# Engineering an antibody Fv against a MarR family regulator

The target was a MarR family transcriptional regulator from Brochothrix.

Target sequence: MTLDQQLCFTVHKLARQFDQLYRPILTKHAITYPQYLVLLVLWKNDRLTVTEIGNQLKLDSGTLSPMLKRMEKSELIVRKRALTDERRVVIALSDTGRALEEALKNDVADCFAAFKLPVTKESEILIKLNELSKLLNEGSLKNE

Starting Fv, with VH and VL each numbered sequentially: VH: EVQLVESGGGLVQPGGSLRLSCAASGYEIKKHFMHWVRQAPGKGLEWIGEIYSRADFTNYADSVKGRFTISADTSKNTAYLQMNSLRAEDTAVYYCARDSPGTAFDYWGQGTLVTVSS VL: DIQMTQSPSSLSASVGDRVTITCRASQSIRNYLHWYQQKPGKAPKLLIKYTNKLESGVPSRFSGSRSGTDFTLTISSLQPEDFATYYCQQSNSYPYTFGQGTKVEIK

Predicted complex (target, then binder):
């Protein structure tokens, strides 16, 4: 297996492992992992347009809009639509969606505490993953 | 700590114009929806419009659509209600209110009275 | 437009009484119903949001409930400071609409 194949396999395996790790936490709060990612964006900056959320998650509006509709039905968010321009939609957290931030933050922290990973090691891993992400993004732009 | 202060109310003749201001402190108006709600003397509350300046987003009640315009100057942390073609039935105390997450109004100004009379 | 119909329009009650105010929506508004208290000469004050979530600093004698499109504000033991007019407001659909108000007078 080439080094490139090893990187691809490892990242894919890690993604599955994180999905499995997060599933009991997210199921407890009746949310899916993609919905959790939307909440992460909104917890940092609430009241964003659908386009702005999509840009941060690398999702187009065709994928994102049905998910947001389900999140609104679950009362996690509110969708506000301008009467003069129906395509202008602003997404805001509901009280329920806002309250989940603290509960999920605590549950995630408890989960990672079980690994006994020092904060410095965790930070080093994150830096390396972000460096890889930047390289892949720059490589994609060059191959256009 | 969050405060909203309306100003600009007064007496105006029918057909006239008036601009109300809503000066906000304790938060950034560009990060929240802000609403105008009015109350005719001895009557109930009527929502008349909203603005979210970050997204250039406004909505109006039918009773004021085309006559009233809501705007904001984020450098002054102030929203405005431009009222044109005023009628006697526009006589009311005008409040600005901040949208709580999920669309309840958690902070209100003290109100400013607009009287439309000959 | 969603019509919000409050009842009664006014009531008189004694300190210590249990007071119930109802608000009916003309169509489904889910739980997007909020209650406000307004004293003479003052701005409205948010009491309850999302049907039954008590705003910070509001006494626990206030509570809210829902049955279908009927919403209820209850004051379990009326106090002298509860003399006010109460409004419900829906935020499910534009335009946001208020009930006509319920005036509570202390005997």
């Amino acid at each position: 297996m080439t080094l490139d194949q090893q990187l691809c396999f490892t990242v894919h395996k890690l993604a599955r492992q994180f999905d499995q790790l997060y599933r009991p936490i997210l199921t407890k709060h009746a949310i899916t992992y993609p919905q959790y990612l939307v909440l992460l964006v909104l917890w940092k900056n609430d009241r964003l347009t659908v386009t702005e959320i999509g840009n941060q998650l690398k999702l187009d509006s065709g994928t994102l809009s049905p998910m947001l509709k389900r999140m609104e039905k679950s009362e996690l968010i509110v969708r506000k639509r301008a009467l003069t321009d129906e395509r202008r939609v602003v997404i805001a957290l509901s009280d329920t969606g806002r309250a989940l931030e603290e509960a999920l933050k605590n549950d995630v922290a408890d989960c990672f505490a079980a690994f006994k990973l020092p904060v410095t090691k965790e930070s080093e891993i994150l830096i390396k993953l972000n460096e890889l992400s930047k390289l892949l993004n720059e490589g994609s732009l060059k191959n256009e | 700590e969050v405060q909203l202060v309306e100003s600009g109310g007064g007496l105006v003749q029918p057909g006239g114009s008036l601009r109300l201001s809503c000066a906000a402190s304790g938060y950034e108006i560009k990060k929240h929806f802000m609403h105008w709600v009015r109350q005719a003397p001895g009557k109930g509350l009527e929502w008349i419009g909203e603005i979210y300046s970050r997204a250039d987003f406004t909505n109006y009640a039918d009773s004021v659509k085309g006559r009233f315009t809501i705007s904001a100057d984020t450098s002054k942390n102030t929203a405005y209600l431009q009222m044109n073609s005023l009628r006697a039935e526009d006589t009311a105390v005008y409040y600005c209110a901040r949208d709580s997450p999920g669309t309840a109004f958690d902070y209100w100004g003290q109100g400013t009275l607009v009287t439309v009379s000959s | 437009d969603i019509q919000m119909t409050q009842s009664p329009s006014s009531l008189s009650a004694s300190v210590g009484d249990r007071v119930t105010i109802t608000c009916r929506a003309s169509q489904s508004i889910r739980n997007y119903l909020h209650w406000y208290q307004q004293k003479p000469g003052k701005a409205p004050k948010l009491l309850i949001k999302y049907t039954n979530k008590l705003e910070s600093g509001v006494p626990s004698r206030f509570s809210g409930s829902r049955s279908g499109t009927d919403f209820t504000l209850t004051i379990s033991s009326l106090q002298p400071e509860d003399f006010a007019t109460y409004y419900c407001q829906q935020s499910n659909s534009y335009p946001y609409t208020f009930g006509q108000g319920t005036k509570v007078e202390i005997k």

Every structure and every statement about binding here came from computation, not from experiment.

## The VH surface over target R47, K80 and V90

The first variant carried VH F33Y in CDR-H1, where the phenylalanine lay against target R47, K80 and V90. It underperformed the starting design in silico and was set aside. The model could not place the complex reliably, leaving no new contacts to inspect. Arginine and lysine have nonpolar stems beneath their charged tips, and a site formed by such stems and a valine may accommodate an added hydroxyl poorly.

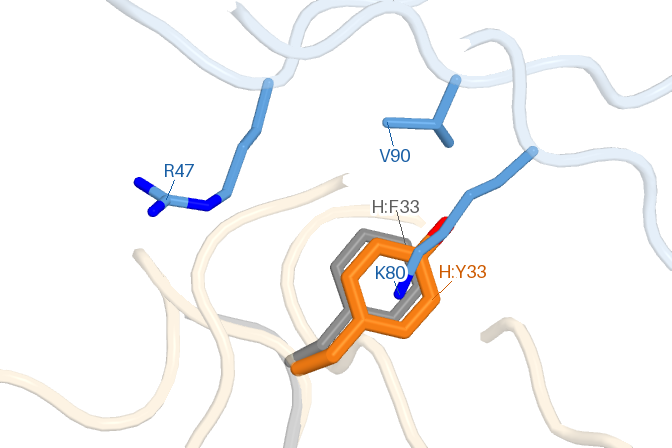
VH F33Y laid onto the earlier design's pose, with the old side chain gray, the new one orange and target R47, K80 and V90 blue. The close-ups each come from a single predicted structure, whose polar contacts are dashed; the description keeps to bonds found in a majority of the models.

In CDR-H2, VH Y52L replaced a tyrosine that touched target R47 and V90 and hydrogen-bonded to the R47 backbone. Predicted binding was stronger, and this variant became the baseline. Leucine kept the packing, while VH R54 took over the backbone bond and leaned on target L48. The VH A55 backbone also gained a hydrogen bond to target R88. The smaller side chain probably let its neighbors settle closer while still covering the nonpolar patch.

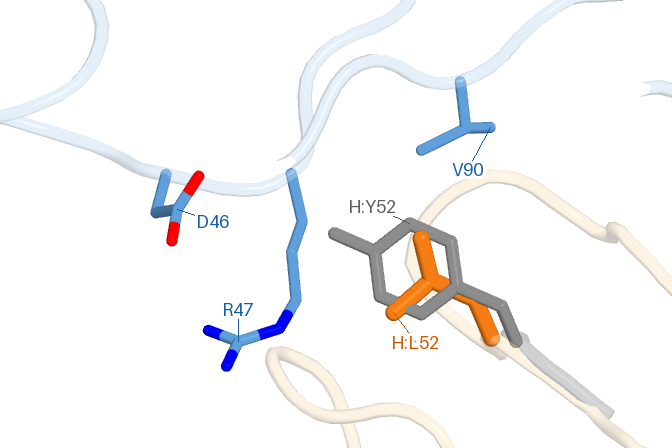
VH Y52L beside target D46, R47 and V90.

Further along that loop, VH F57L removed a ring spanning target K80, R81, A82 and V90. The variant was expected to be a weaker binder and was not kept. Leucine only grazed V90, and the links from VH F33 to target R47, VH A55 to target R88 and VH N59 to target R81 disappeared. VL Y32 gained hydrogen bonds to target E72 and the R79 backbone, but VL R30 approached the like charge of R79. The broad ring seemed to help seat the whole Fv.

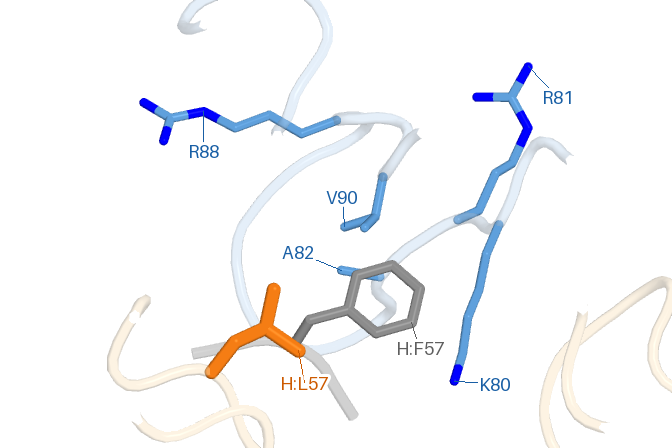
VH F57L with target K80, R81, A82, R88 and V90.

VH F33Y/P101G paired the earlier tyrosine mutation, at the site facing target R47, K80 and V90, with replacement of a CDR-H3 proline that rested on target S94. Predicted binding was far weaker, so the baseline stood. No dependable pose emerged. Glycine may have loosened the loop, but it was never tested alone, and its share of the loss remained unknown.

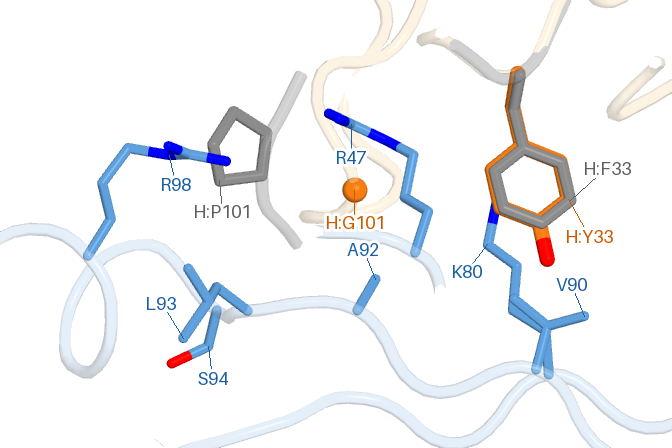
VH F33Y/P101G laid onto the earlier design's pose, near target R47, K80, V90, S94 and R98.

## CDR-H1 and CDR-H2 along the target's strands and loops

VH N59F changed an asparagine that hydrogen-bonded to the backbone of target R81 and L83 and made contact with A82 and L83. This variant underperformed by a wide margin in silico and was dropped. Its placement on the target was uncertain. Phenylalanine cannot supply an amide's hydrogen bonds, and its bulk may also have been hard to fit so near the target backbone.

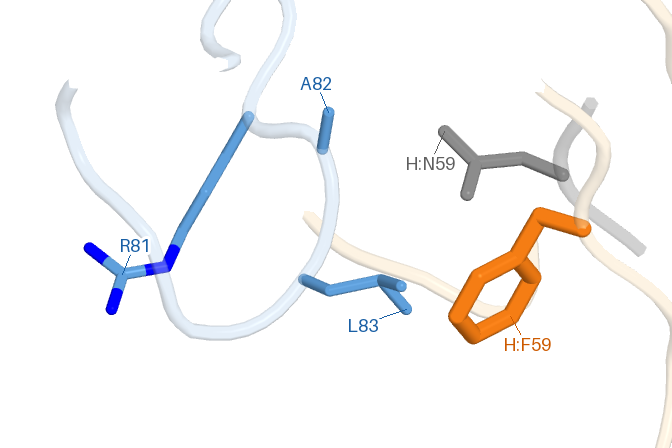
VH N59F next to target R81, A82 and L83.

VH F33L/L52F swapped the residues at two positions that both touched target R47 and V90, with VH F33 also reaching target K80. The result was expected to be a much weaker binder, and neither mutation was retained. The model found no convincing arrangement of the complex. Since the composition was unchanged, the location of the ring apparently mattered, although neither mutation could be blamed individually.

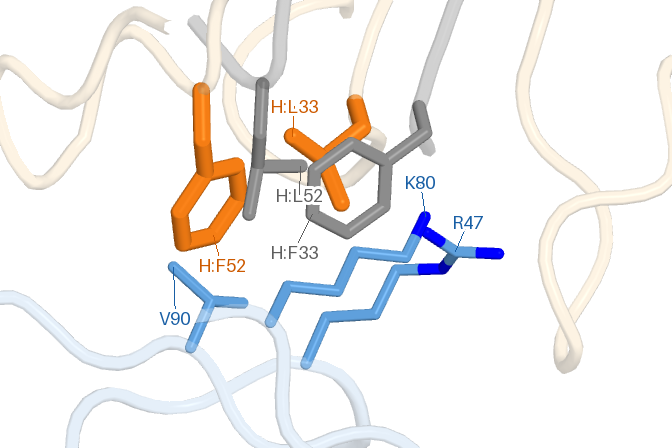
VH F33L/L52F around target R47, K80 and V90.

With VH F33E, a carboxylate replaced the ring lying against target R47, K80 and V90. Predicted binding was much weaker, and the phenylalanine stayed. There was no reliable pose to interpret. An acid might seem suited to basic neighbors, but any attraction probably failed to repay the lost packing and the cost of stripping water from a charge.

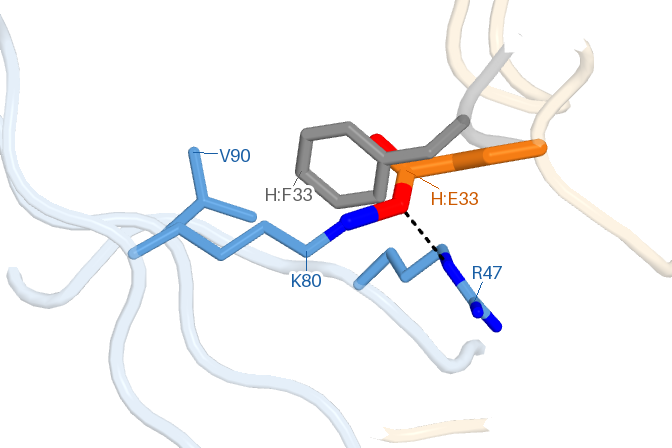
VH F33E facing target R47, K80 and V90.

VH A55I enlarged a CDR-H2 residue whose contact was a hydrogen bond from its own backbone to target R88. It outperformed the baseline in silico and was carried forward with VH Y52L. The backbone bond persisted, isoleucine added no contact, and VH R54 stopped touching target L48. The contacts therefore did not explain the gain.

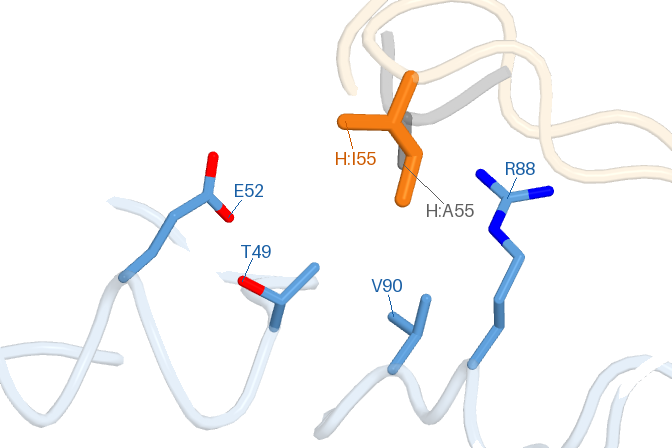
VH A55I near target T49, E52, R88 and V90.

The next mutation, VH N59V, returned to the asparagine that bonded to the backbone of target R81 and L83 and nestled against A82 and L83. Predicted binding weakened, leaving the baseline unchanged. Valine retained only the A82 contact, and VL Y94 lost touch with target L83. As with phenylalanine here, the likely problem was a side chain unable to hydrogen-bond.

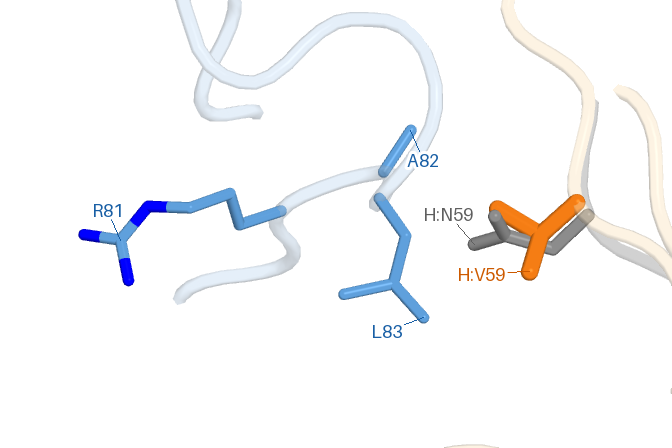
VH N59V alongside target R81, A82 and L83.

VH F57L was then tried on the baseline containing VH I55, in which the ring covered target R88 as well as K80, R81, A82 and V90. It greatly underperformed in silico and was discarded. Leucine lay against L83 and R88 instead. VL R30 and Y32 gained polar contacts with target E72, but the links from VH F33 to target R47, VH N59 to target R81 and the packing of VL K49 against target D95 were lost. Such scattered changes again suggested that the Fv shifted without the ring.

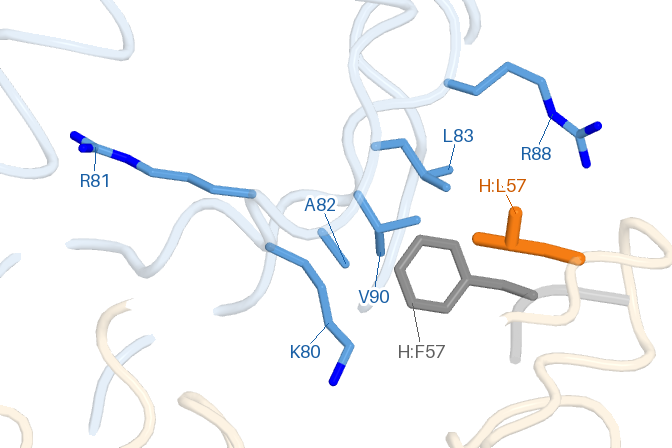
VH F57L among target K80, R81, A82, L83, R88 and V90.

VH F33Q put a neutral amide in place of the ring that contacted target R47, K80 and V90. The variant was expected to be a far weaker binder and was not adopted. Glutamine hydrogen-bonded to R47, which also gained a salt bridge with VH D99. However, R47 lost its bond to the VH K31 backbone and its packing with VH H32, and the salt bridge from VH E50 to target K80 broke. Together with the other variants at this position, this implied that phenylalanine helped arrange both basic side chains for their partners.

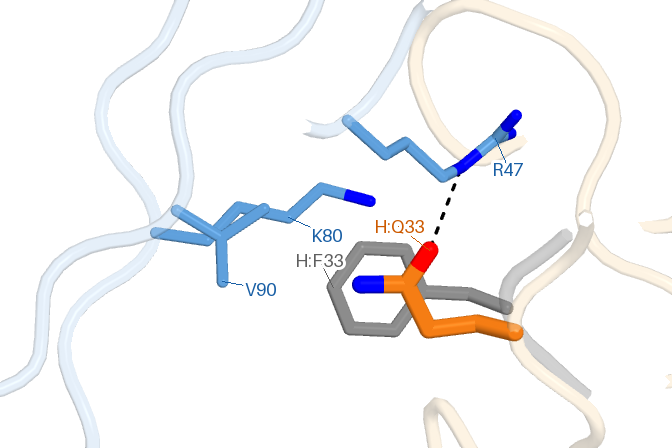
VH F33Q with target R47, K80 and V90.

## CDR-H3 and CDR-L2 near target K80 and D95

VH T103S/VL Y50P altered both chains, replacing a CDR-H3 threonine that touched target K80 and a CDR-L2 tyrosine that lay against target D95. Predicted binding was stronger, and both mutations entered the baseline. Serine hydrogen-bonded to K80, and proline kept the contact with D95. VH P101 now touched target R98, and VL R30 and Y32 met target E75, although VL K49 lost its packing against D95. The new bond to lysine or a closer fit around the smaller proline could have helped, but no variant separated the two.

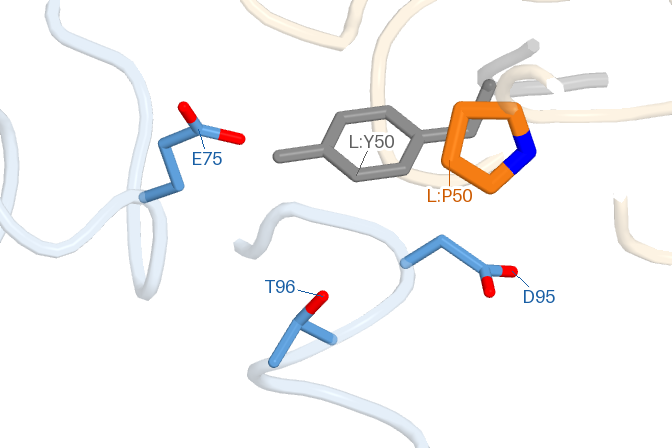
VL Y50P near target E75, D95 and T96.

## The aromatic and basic side chains of CDR-H2

VH F57I substituted a branched aliphatic side chain for the ring covering target K80, R81, A82, R88 and V90. It underperformed in silico, so phenylalanine was retained. Isoleucine reached only R88, and VH N59 lost its bond to target R81. VH D99 switched its salt bridge from target K80 to R47, while VL Y96 gained a hydrogen bond to K80. Like leucine, isoleucine appeared to lack the flat reach needed to span this surface.

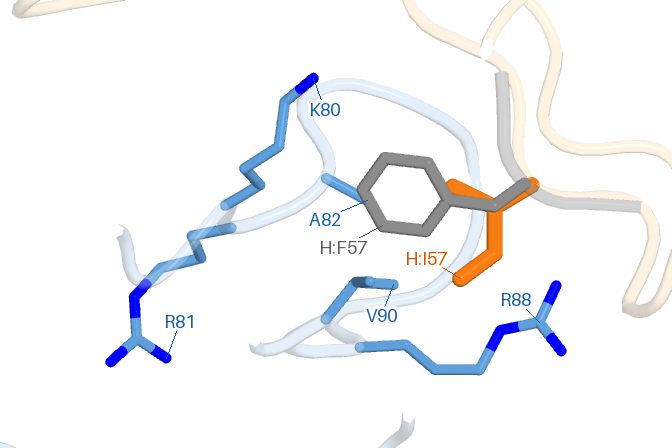
VH F57I beside target K80, R81, A82, R88 and V90.

VH R54K exchanged one basic residue for another, where arginine formed a salt bridge with target E52 and a hydrogen bond to the R47 backbone. The variant was expected to be a weaker binder, and the baseline held. Lysine kept the backbone bond, rested on R47 and added hydrogen bonds to target N45 and the D46 backbone, but it no longer paired with E52. VH I55 gained contact with target V90, while VH H32 and F57 parted from target R47 and R88, respectively. Arginine's broad guanidinium group was probably better able to bridge R47 and E52.

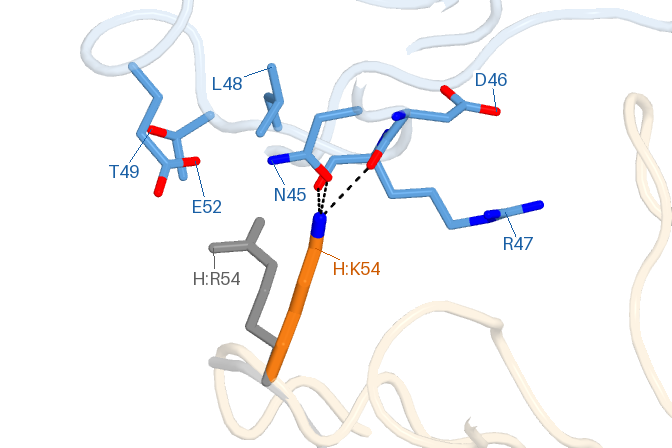
VH R54K with target N45, D46, R47 and E52.

## The interface as a whole

The best design combined VH Y52L/A55I/T103S with VL Y50P. Its interface was modelled with confidence, and its predicted binding was far stronger than that of the starting Fv.

Final sequences: VH: EVQLVESGGGLVQPGGSLRLSCAASGYEIKKHFMHWVRQAPGKGLEWIGEILSRIDFTNYADSVKGRFTISADTSKNTAYLQMNSLRAEDTAVYYCARDSPGSAFDYWGQGTLVTVSS VL: DIQMTQSPSSLSASVGDRVTITCRASQSIRNYLHWYQQKPGKAPKLLIKPTNKLESGVPSRFSGSRSGTDFTLTISSLQPEDFATYYCQQSNSYPYTFGQGTKVEIK

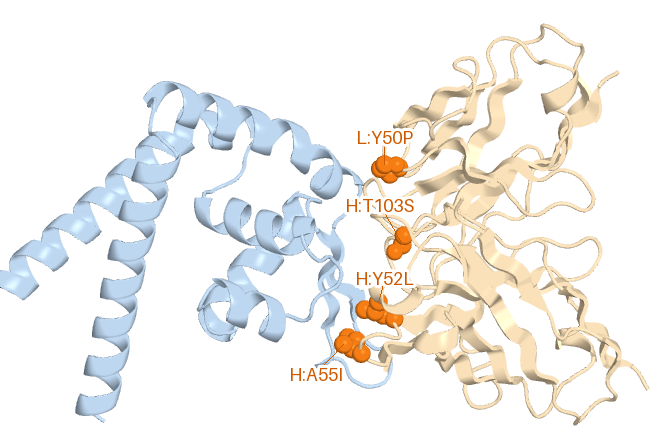
The final complex, with the target pale blue, the binder pale orange and the side chains that differ from the start shown as orange spheres.

The predictions favored a binder built around target R47, K80 and V90, with phenylalanine at VH 33 and VH 57 and the smaller leucine in place of tyrosine at VH 52. Around this core they favored specific polar groups: asparagine at VH 59 for the backbone of target R81 and L83, and arginine at VH 54 for target E52. Isoleucine was preferred to alanine at VH 55 for no evident reason, and serine at VH 103 and proline at VL 50 were supported only as a pair. Salt bridges from VH E50 and D99 to target K80, and from VL K49 and K53 to target D95, also belonged to the modelled interface, though those positions were never varied.

The predictions argued against polar or charged groups at VH 33, swapping the residues at VH 33 and 52, aliphatic replacements at VH 57, nonpolar residues at VH 59 and lysine at VH 54. At these sites, preserving hydrophobicity or charge was not enough: the favored side chains also appeared to match the target's shape and hydrogen-bonding groups.